User: Which surface of the target, a DAC domain-containing protein, does this minibinder cover?

Target: MSKMTPDQKAEILSTLRDLHGEPIPFHPLILVFSTGKVSSDECVPMLREPMPPTGAIFSKQITVLLREAVHINPSIHDGAIIFTRKTADDDYHLVSWSMRIISKTALADAVPNLGSAHNSALALSLAREVDCCCILSKGSVSFFERGSMHVEAKE

Starting binder: MLTEKQKEELYKELFDKIYEAHLKGFSSEEINAIFREIMKKYVPDGIKEDLFIASLIFFKAFRFALEEKKRRAQ

A model of the two together, with the target as the first chain:
Amino acid sequence: MSKMTPDQKAEILSTLRDLHGEPIPFHPLILVFSTGKVSSDECVPMLREPMPPTGAIFSKQITVLLREAVHINPSIHDGAIIFTRKTADDDYHLVSWSMRIISKTALADAVPNLGSAHNSALALSLAREVDCCCILSKGSVSFFERGSMHVEAKE
Amino acid sequence: MLTEKQKEELYKELFDKIYEAHLKGFSSEEINAIFREIMKKYVPDGIKEDLFIASLIFFKAFRFALEEKKRRAQ
Repeated sequence: MSKMTPDQKAEILSTLRDLHGEPIPFHPLILVFSTGKVSSDECVPMLREPMPPTGAIFSKQITVLLREAVHINPSIHDGAIIFTRKTADDDYHLVSWSMRIISKTALADAVPNLGSAHNSALALSLAREVDCCCILSKGSVSFFERGSMHVEAKE
Repeated sequence: MLTEKQKEELYKELFDKIYEAHLKGFSSEEINAIFREIMKKYVPDGIKEDLFIASLIFFKAFRFALEEKKRRAQ
């Protein structure tokens, strides 16, 4: 049972490729896309004061909002940004800044030499409500879906 | 579809009302209600580009209000 249609996945990947080609205000940029609320067993907020606004639609111009958010509070660079939709027919909207991923994959499933952020995203991608996770690093884009990792990179 | 003049009116109303609401100490719920009411008036169909730009103005109004509050506290 697919959480995203092929067209929706292609659109997210296209946006990630565009973002990867731009200077973005921080790395790694960790994005979580969910249908429905991500459980507090999977992610917990990191306290930020002030916290930037939420509600923005996910789009190819998200870098502009990221710059505004960093201006509001540079600390939001740490942690994941969660985009949520109510149903598969809805657009993704930003609902959370600076979320710490606390999901865990069994150690036997961990990818050797992978950083903690990537392993956390891999584990989170198994959660029922999570459609995919993405990490934009310098030189690579990692896409996590259903416990699988796909890297589009020069590295 | 909004004309350029209508977009300018939308952007000005969004900035002014959201900025003032933050300065007056309105809650997040109250400010979001103001945002939704303005968007309903100008963009009832919710074109993605207009929604994104509206979100950007929302961020800027928040940032400018925060900076003004800091200035007043000095």

Advisor: It covers a loop running through the target's Pro50, Pro53, Ala56 and Ile57, and an adjoining helical face bearing Gln61, Leu65, Glu68 and Ile72. The binder's third helix lies across this largely nonpolar patch and forms salt bridges with the target's Glu68 and Asp91. All structures and effects on binding here are computed, not measured. Each variant is compared with the template, meaning the best design so far.

User: Is the F52Y variant better, worse or a tie?

Advisor: Worse, by prediction. The binder's Phe52, in the third helix, rests against the target's Ile57, Gln61, Ile62 and Leu65. Tyrosine adds a hydroxyl that may be costly to bury there, though the variant cannot be placed reliably on the target.

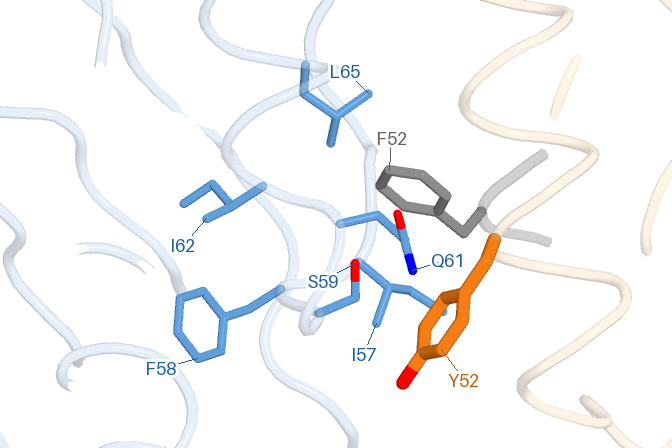
F52Y, with the old side chain in gray, the new one in orange, and target residues including Ile57, Gln61, Ile62 and Leu65 in blue. Throughout, dashed lines are the polar contacts of just the one model drawn; only those that persist from model to model count as bonds in the text.

User: Is K48W likely to strengthen binding?

Advisor: No, it is predicted to weaken it greatly. The binder's Lys48, also in the third helix, touches the target's Ile57 and pairs with its Asp91. Tryptophan trades that positive charge for a bulky ring, which probably explains the loss. Its own contacts are uncertain.

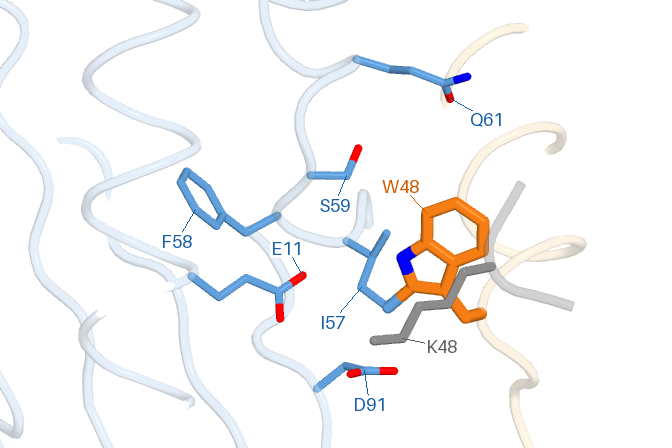
K48W beside the target's Glu11, Ile57 and Asp91.

User: Assess whether K48H damages binding.

Advisor: It does; predicted binding suffers. Histidine is shorter than lysine and mostly uncharged, so it is unlikely to keep the salt bridge to the target's Asp91. No dependable bound structure is available to confirm this.

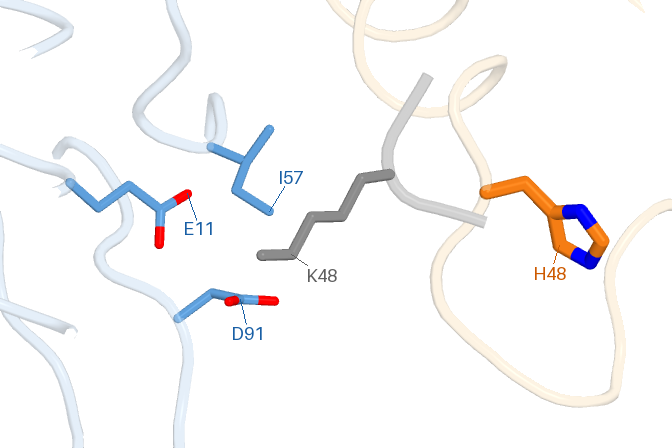
K48H laid onto the template's pose, near the target's Glu11, Ile57 and Asp91.

User: Tell me what L66Y does to affinity.

Advisor: It lowers the computed affinity. The binder's Leu66, late in the third helix, meets the target's Pro50. A larger, more polar ring may fit poorly against that proline, but where the tyrosine settles is unclear.

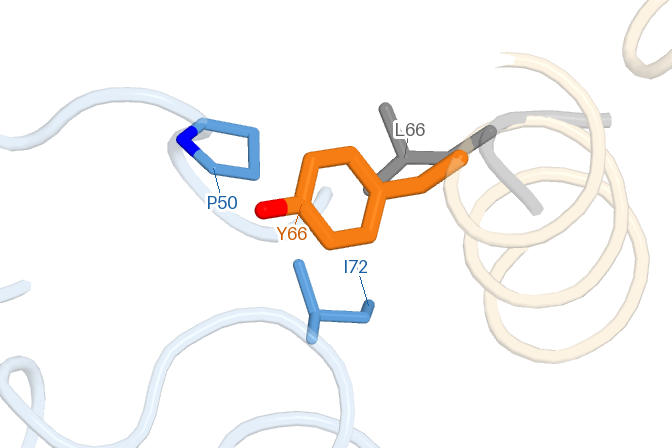
L66Y with the target's Pro50 and Ile72.

User: How would you tag F52I: better, worse or tie?

Advisor: Better, as modelled. The binder's Ile52 keeps contact with the target's Ile57 and Gln61, gives up Ile62 and Leu65, and picks up Ser59. The binder's Leu56 also reaches the target's Gln61, and the binder's Phe59 reaches the target's Pro52 and Ala69. A compact side chain may let the helix seat more closely. This variant becomes the template.

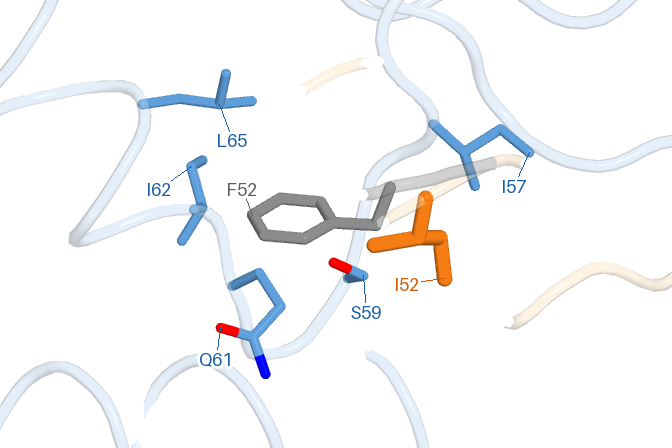
F52I among the target's Ile57, Ser59, Gln61, Ile62 and Leu65.

User: Should K48Y strengthen binding?

Advisor: No, binding is expected to be much weaker, and the bound arrangement is uncertain. Like tryptophan and histidine, tyrosine puts a ring where the binder's Lys48 offers a flexible, charged chain. Losing the pairing with the target's Asp91 is a plausible shared cause.

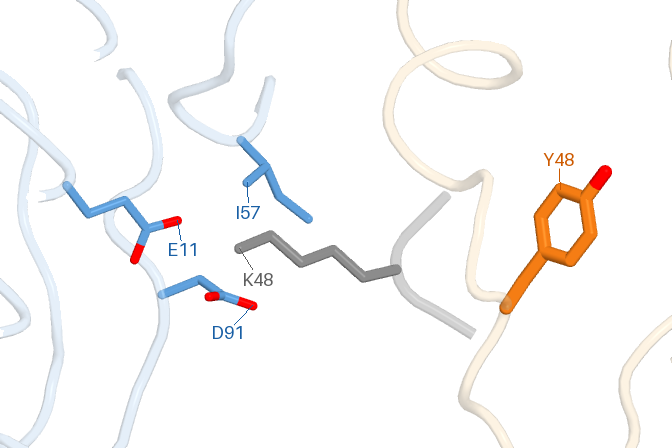
K48Y overlaid on the template's pose, with the target's Glu11, Ile57 and Asp91.

User: Does I52D damage binding?

Advisor: It does, severely, in the prediction. Aspartate would bring a negative charge to where the binder's Ile52 nestles against the target's Ile57, Ser59 and Gln61. Stripping water from that charge is probably costly, although the new contacts cannot be assigned.

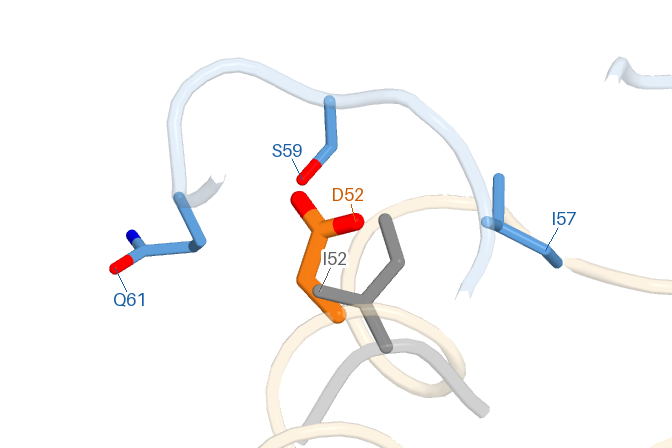
I52D beside the target's Ile57, Ser59 and Gln61.

User: What does I52S do to affinity?

Advisor: It sharply lowers predicted affinity, leaving no trustworthy picture of the complex. Serine is uncharged, but it is small and polar, so it presumably cannot replace the nonpolar surface that the binder's Ile52 presents to the target's Ile57.

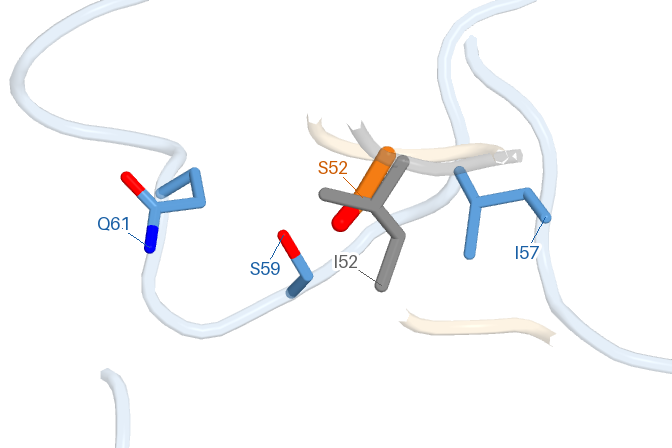
I52S with the target's Ile57, Ser59 and Gln61.

User: Tag F59Y as better, worse or a tie.

Advisor: Far worse, by computation. The binder's Phe59, midway along the third helix, sits among the target's Pro52, Pro53, Leu65, Glu68, Ala69, Ile72 and Trp97. Tyrosine donates a hydrogen bond to the backbone of the target's Pro53 but loses Pro52 and Ile72. The binder's Arg63 also parts from the target's Ile72. The new bond apparently cannot repay the cost of burying a hydroxyl and disturbing the fit.

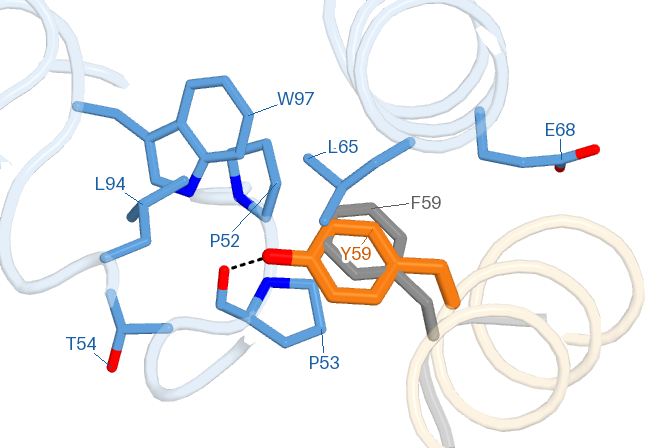
F59Y among the target's Pro52, Pro53, Leu65, Glu68 and Trp97.

User: Is F59W likely to tighten binding?

Advisor: No, it is predicted to weaken it greatly. Tryptophan's double ring may be too large for the space the binder's Phe59 fills between the target's Pro53 and Leu65. That agrees with the tyrosine result, though this variant's placement is unresolved.

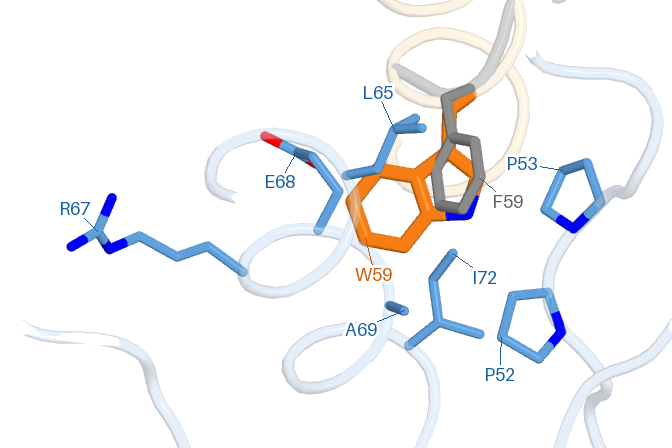
F59W laid onto the template's pose, near the target's Pro53, Leu65, Glu68 and Ile72.

User: Assess whether I52L harms binding.

Advisor: It does; modelled binding suffers badly. Leucine matches isoleucine in size and greasiness but branches farther from the backbone, so shape seems to matter beside the target's Ile57, Ser59 and Gln61. Without a reliable structure, the size of the loss is unexplained.

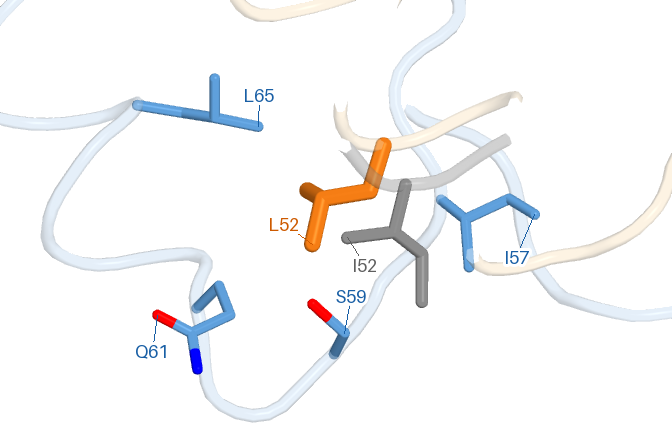
I52L with the target's Ile57, Ser59, Gln61 and Leu65.

User: Tell me how R63K affects affinity.

Advisor: Computed affinity falls steeply. The binder's Arg63, in the third helix, forms a salt bridge with the target's Glu68 and lies against His71 and Ile72. Lysine's contacts are uncertain, but since it keeps the charge, arginine's reach and flat guanidinium group probably matter too.

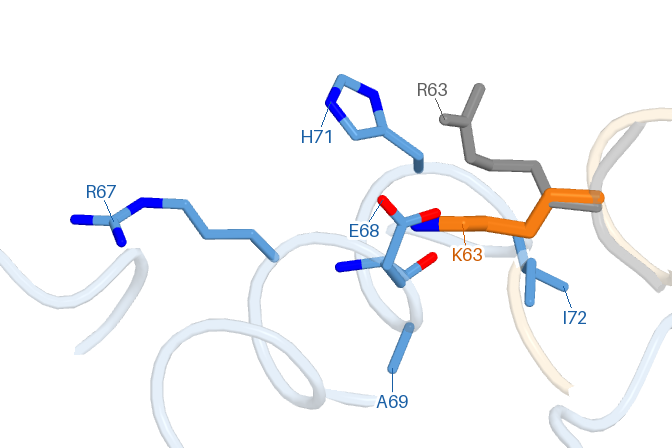
R63K overlaid on the template's pose, beside the target's Glu68, His71 and Ile72.

User: Better, worse or tie for M39S?

Advisor: Better, in the prediction. Binder position 39 lies in the second helix, and neither methionine nor serine touches the target consistently. The binder's Ser55 shifts from the target's Ala56 to Leu65, while the binder's Leu56 loses the target's Gln61 and Val64. These shifts don't explain the gain, which may be indirect. M39S joins F52I in the template.

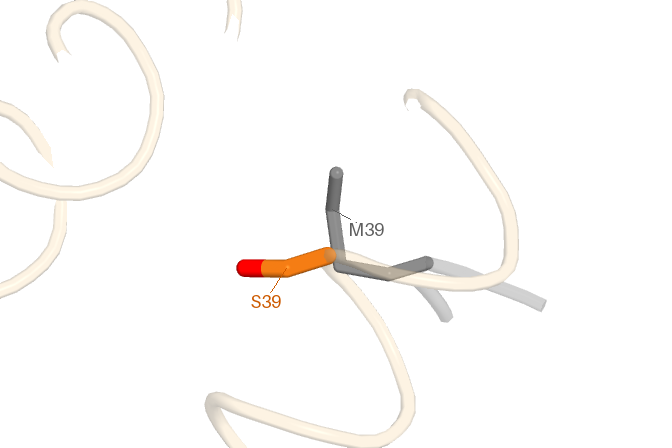
M39S, with no target residue near enough to be drawn.

User: Is I53E likely to strengthen binding?

Advisor: Yes, a large gain is predicted. Binder position 53, in the third helix, has no lasting target contact before or after. The second helix, however, gains hydrogen bonds: the binder's Ser28 bonds to the backbone of the target's Met51, and the binder's Asn32 to the backbone and side chain of the target's Thr54. The binder's Ser55 loses the target's Leu65. Glutamate may change how the helices sit, presenting the second one to the loop. The template now includes I53E.

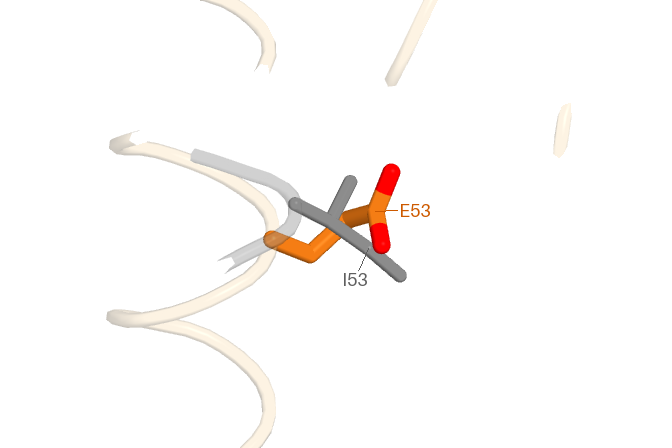
I53E, with no target residue within drawing distance.

User: Does F62I damage binding?

Advisor: It does; predicted binding drops heavily. At this third-helix position, isoleucine touches the target's Pro53 and Ile72 as phenylalanine does, but the binder's Ser28 loses its hydrogen bond to the target's Met51. The broad ring may cover the proline better and help hold the neighboring helix in place.

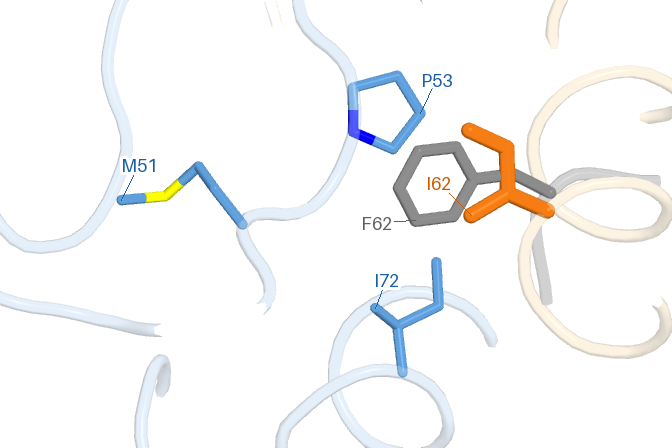
F62I beside the target's Met51, Pro53 and Ile72.

User: What does I52M do to affinity?

Advisor: It lowers the expected affinity. Methionine keeps the target's Gln61 and reaches Leu65, but leaves Ile57 and Ser59, and the binder's Leu56 loses the target's Gln61. The long, flexible chain seems to fit the loop less well than isoleucine, which stays in the template.

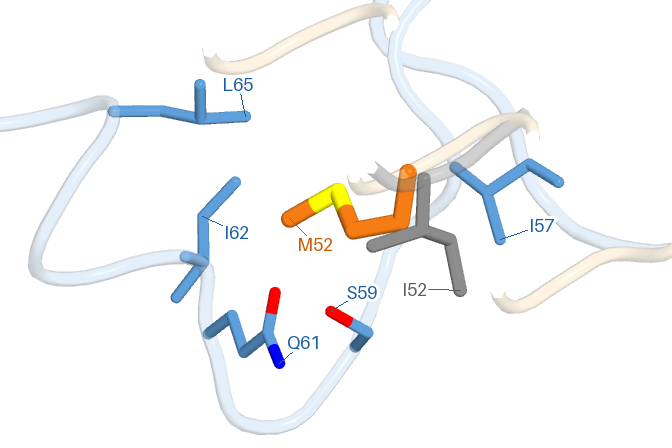
I52M among the target's Ile57, Ser59, Gln61 and Leu65.

User: Which design ranks best overall, and what does this target want from a binder?

Advisor: The design carrying M39S/F52I/I53E ranks best, with a confidently modelled interface and far better predicted binding than the start.

Its sequence is: MLTEKQKEELYKELFDKIYEAHLKGFSSEEINAIFREISKKYVPDGIKEDLIEASLIFFKAFRFALEEKKRRAQ

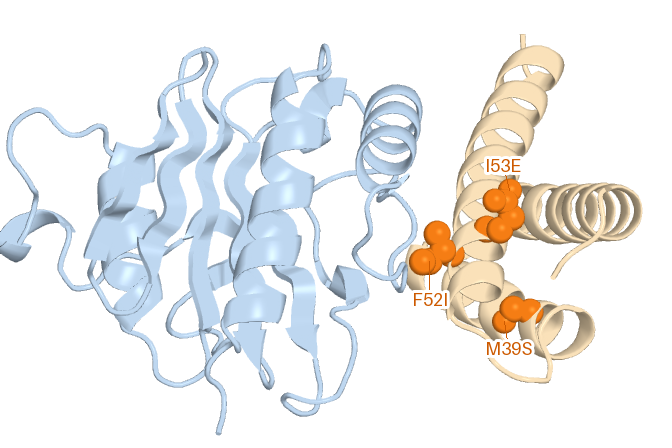
The whole final complex, with the target in pale blue, the binder in pale orange and the M39S/F52I/I53E side chains as orange spheres.

The predictions favor a helix with a closely fitted nonpolar center and a positive residue toward each end. In the center, the binder's Ile52 meets the target's Ile57, Ser59 and Gln61, while the binder's Phe59 and Phe62 cover the target's Pro53 and the adjacent helical face. Farther out, the binder's Lys48 pairs with the target's Asp91, its Arg63 with the target's Glu68, and its Leu66 rests on the target's Pro50.

They also favor polar side chains, the binder's Ser28 and Asn32, bonding to the target's loop at Met51 and Thr54. Serine at binder position 39 and glutamate at 53 help without steady target contact, so positions off the interface deserve attention.

On the binder, the predictions argue against rings at 48, tyrosine or tryptophan at 59, isoleucine at 62, tyrosine at 66, and polar or charged residues at 52. Even conservative substitutions such as I52L, I52M and R63K lose predicted affinity, which suggests that this surface needs a matching shape as well as matching chemistry.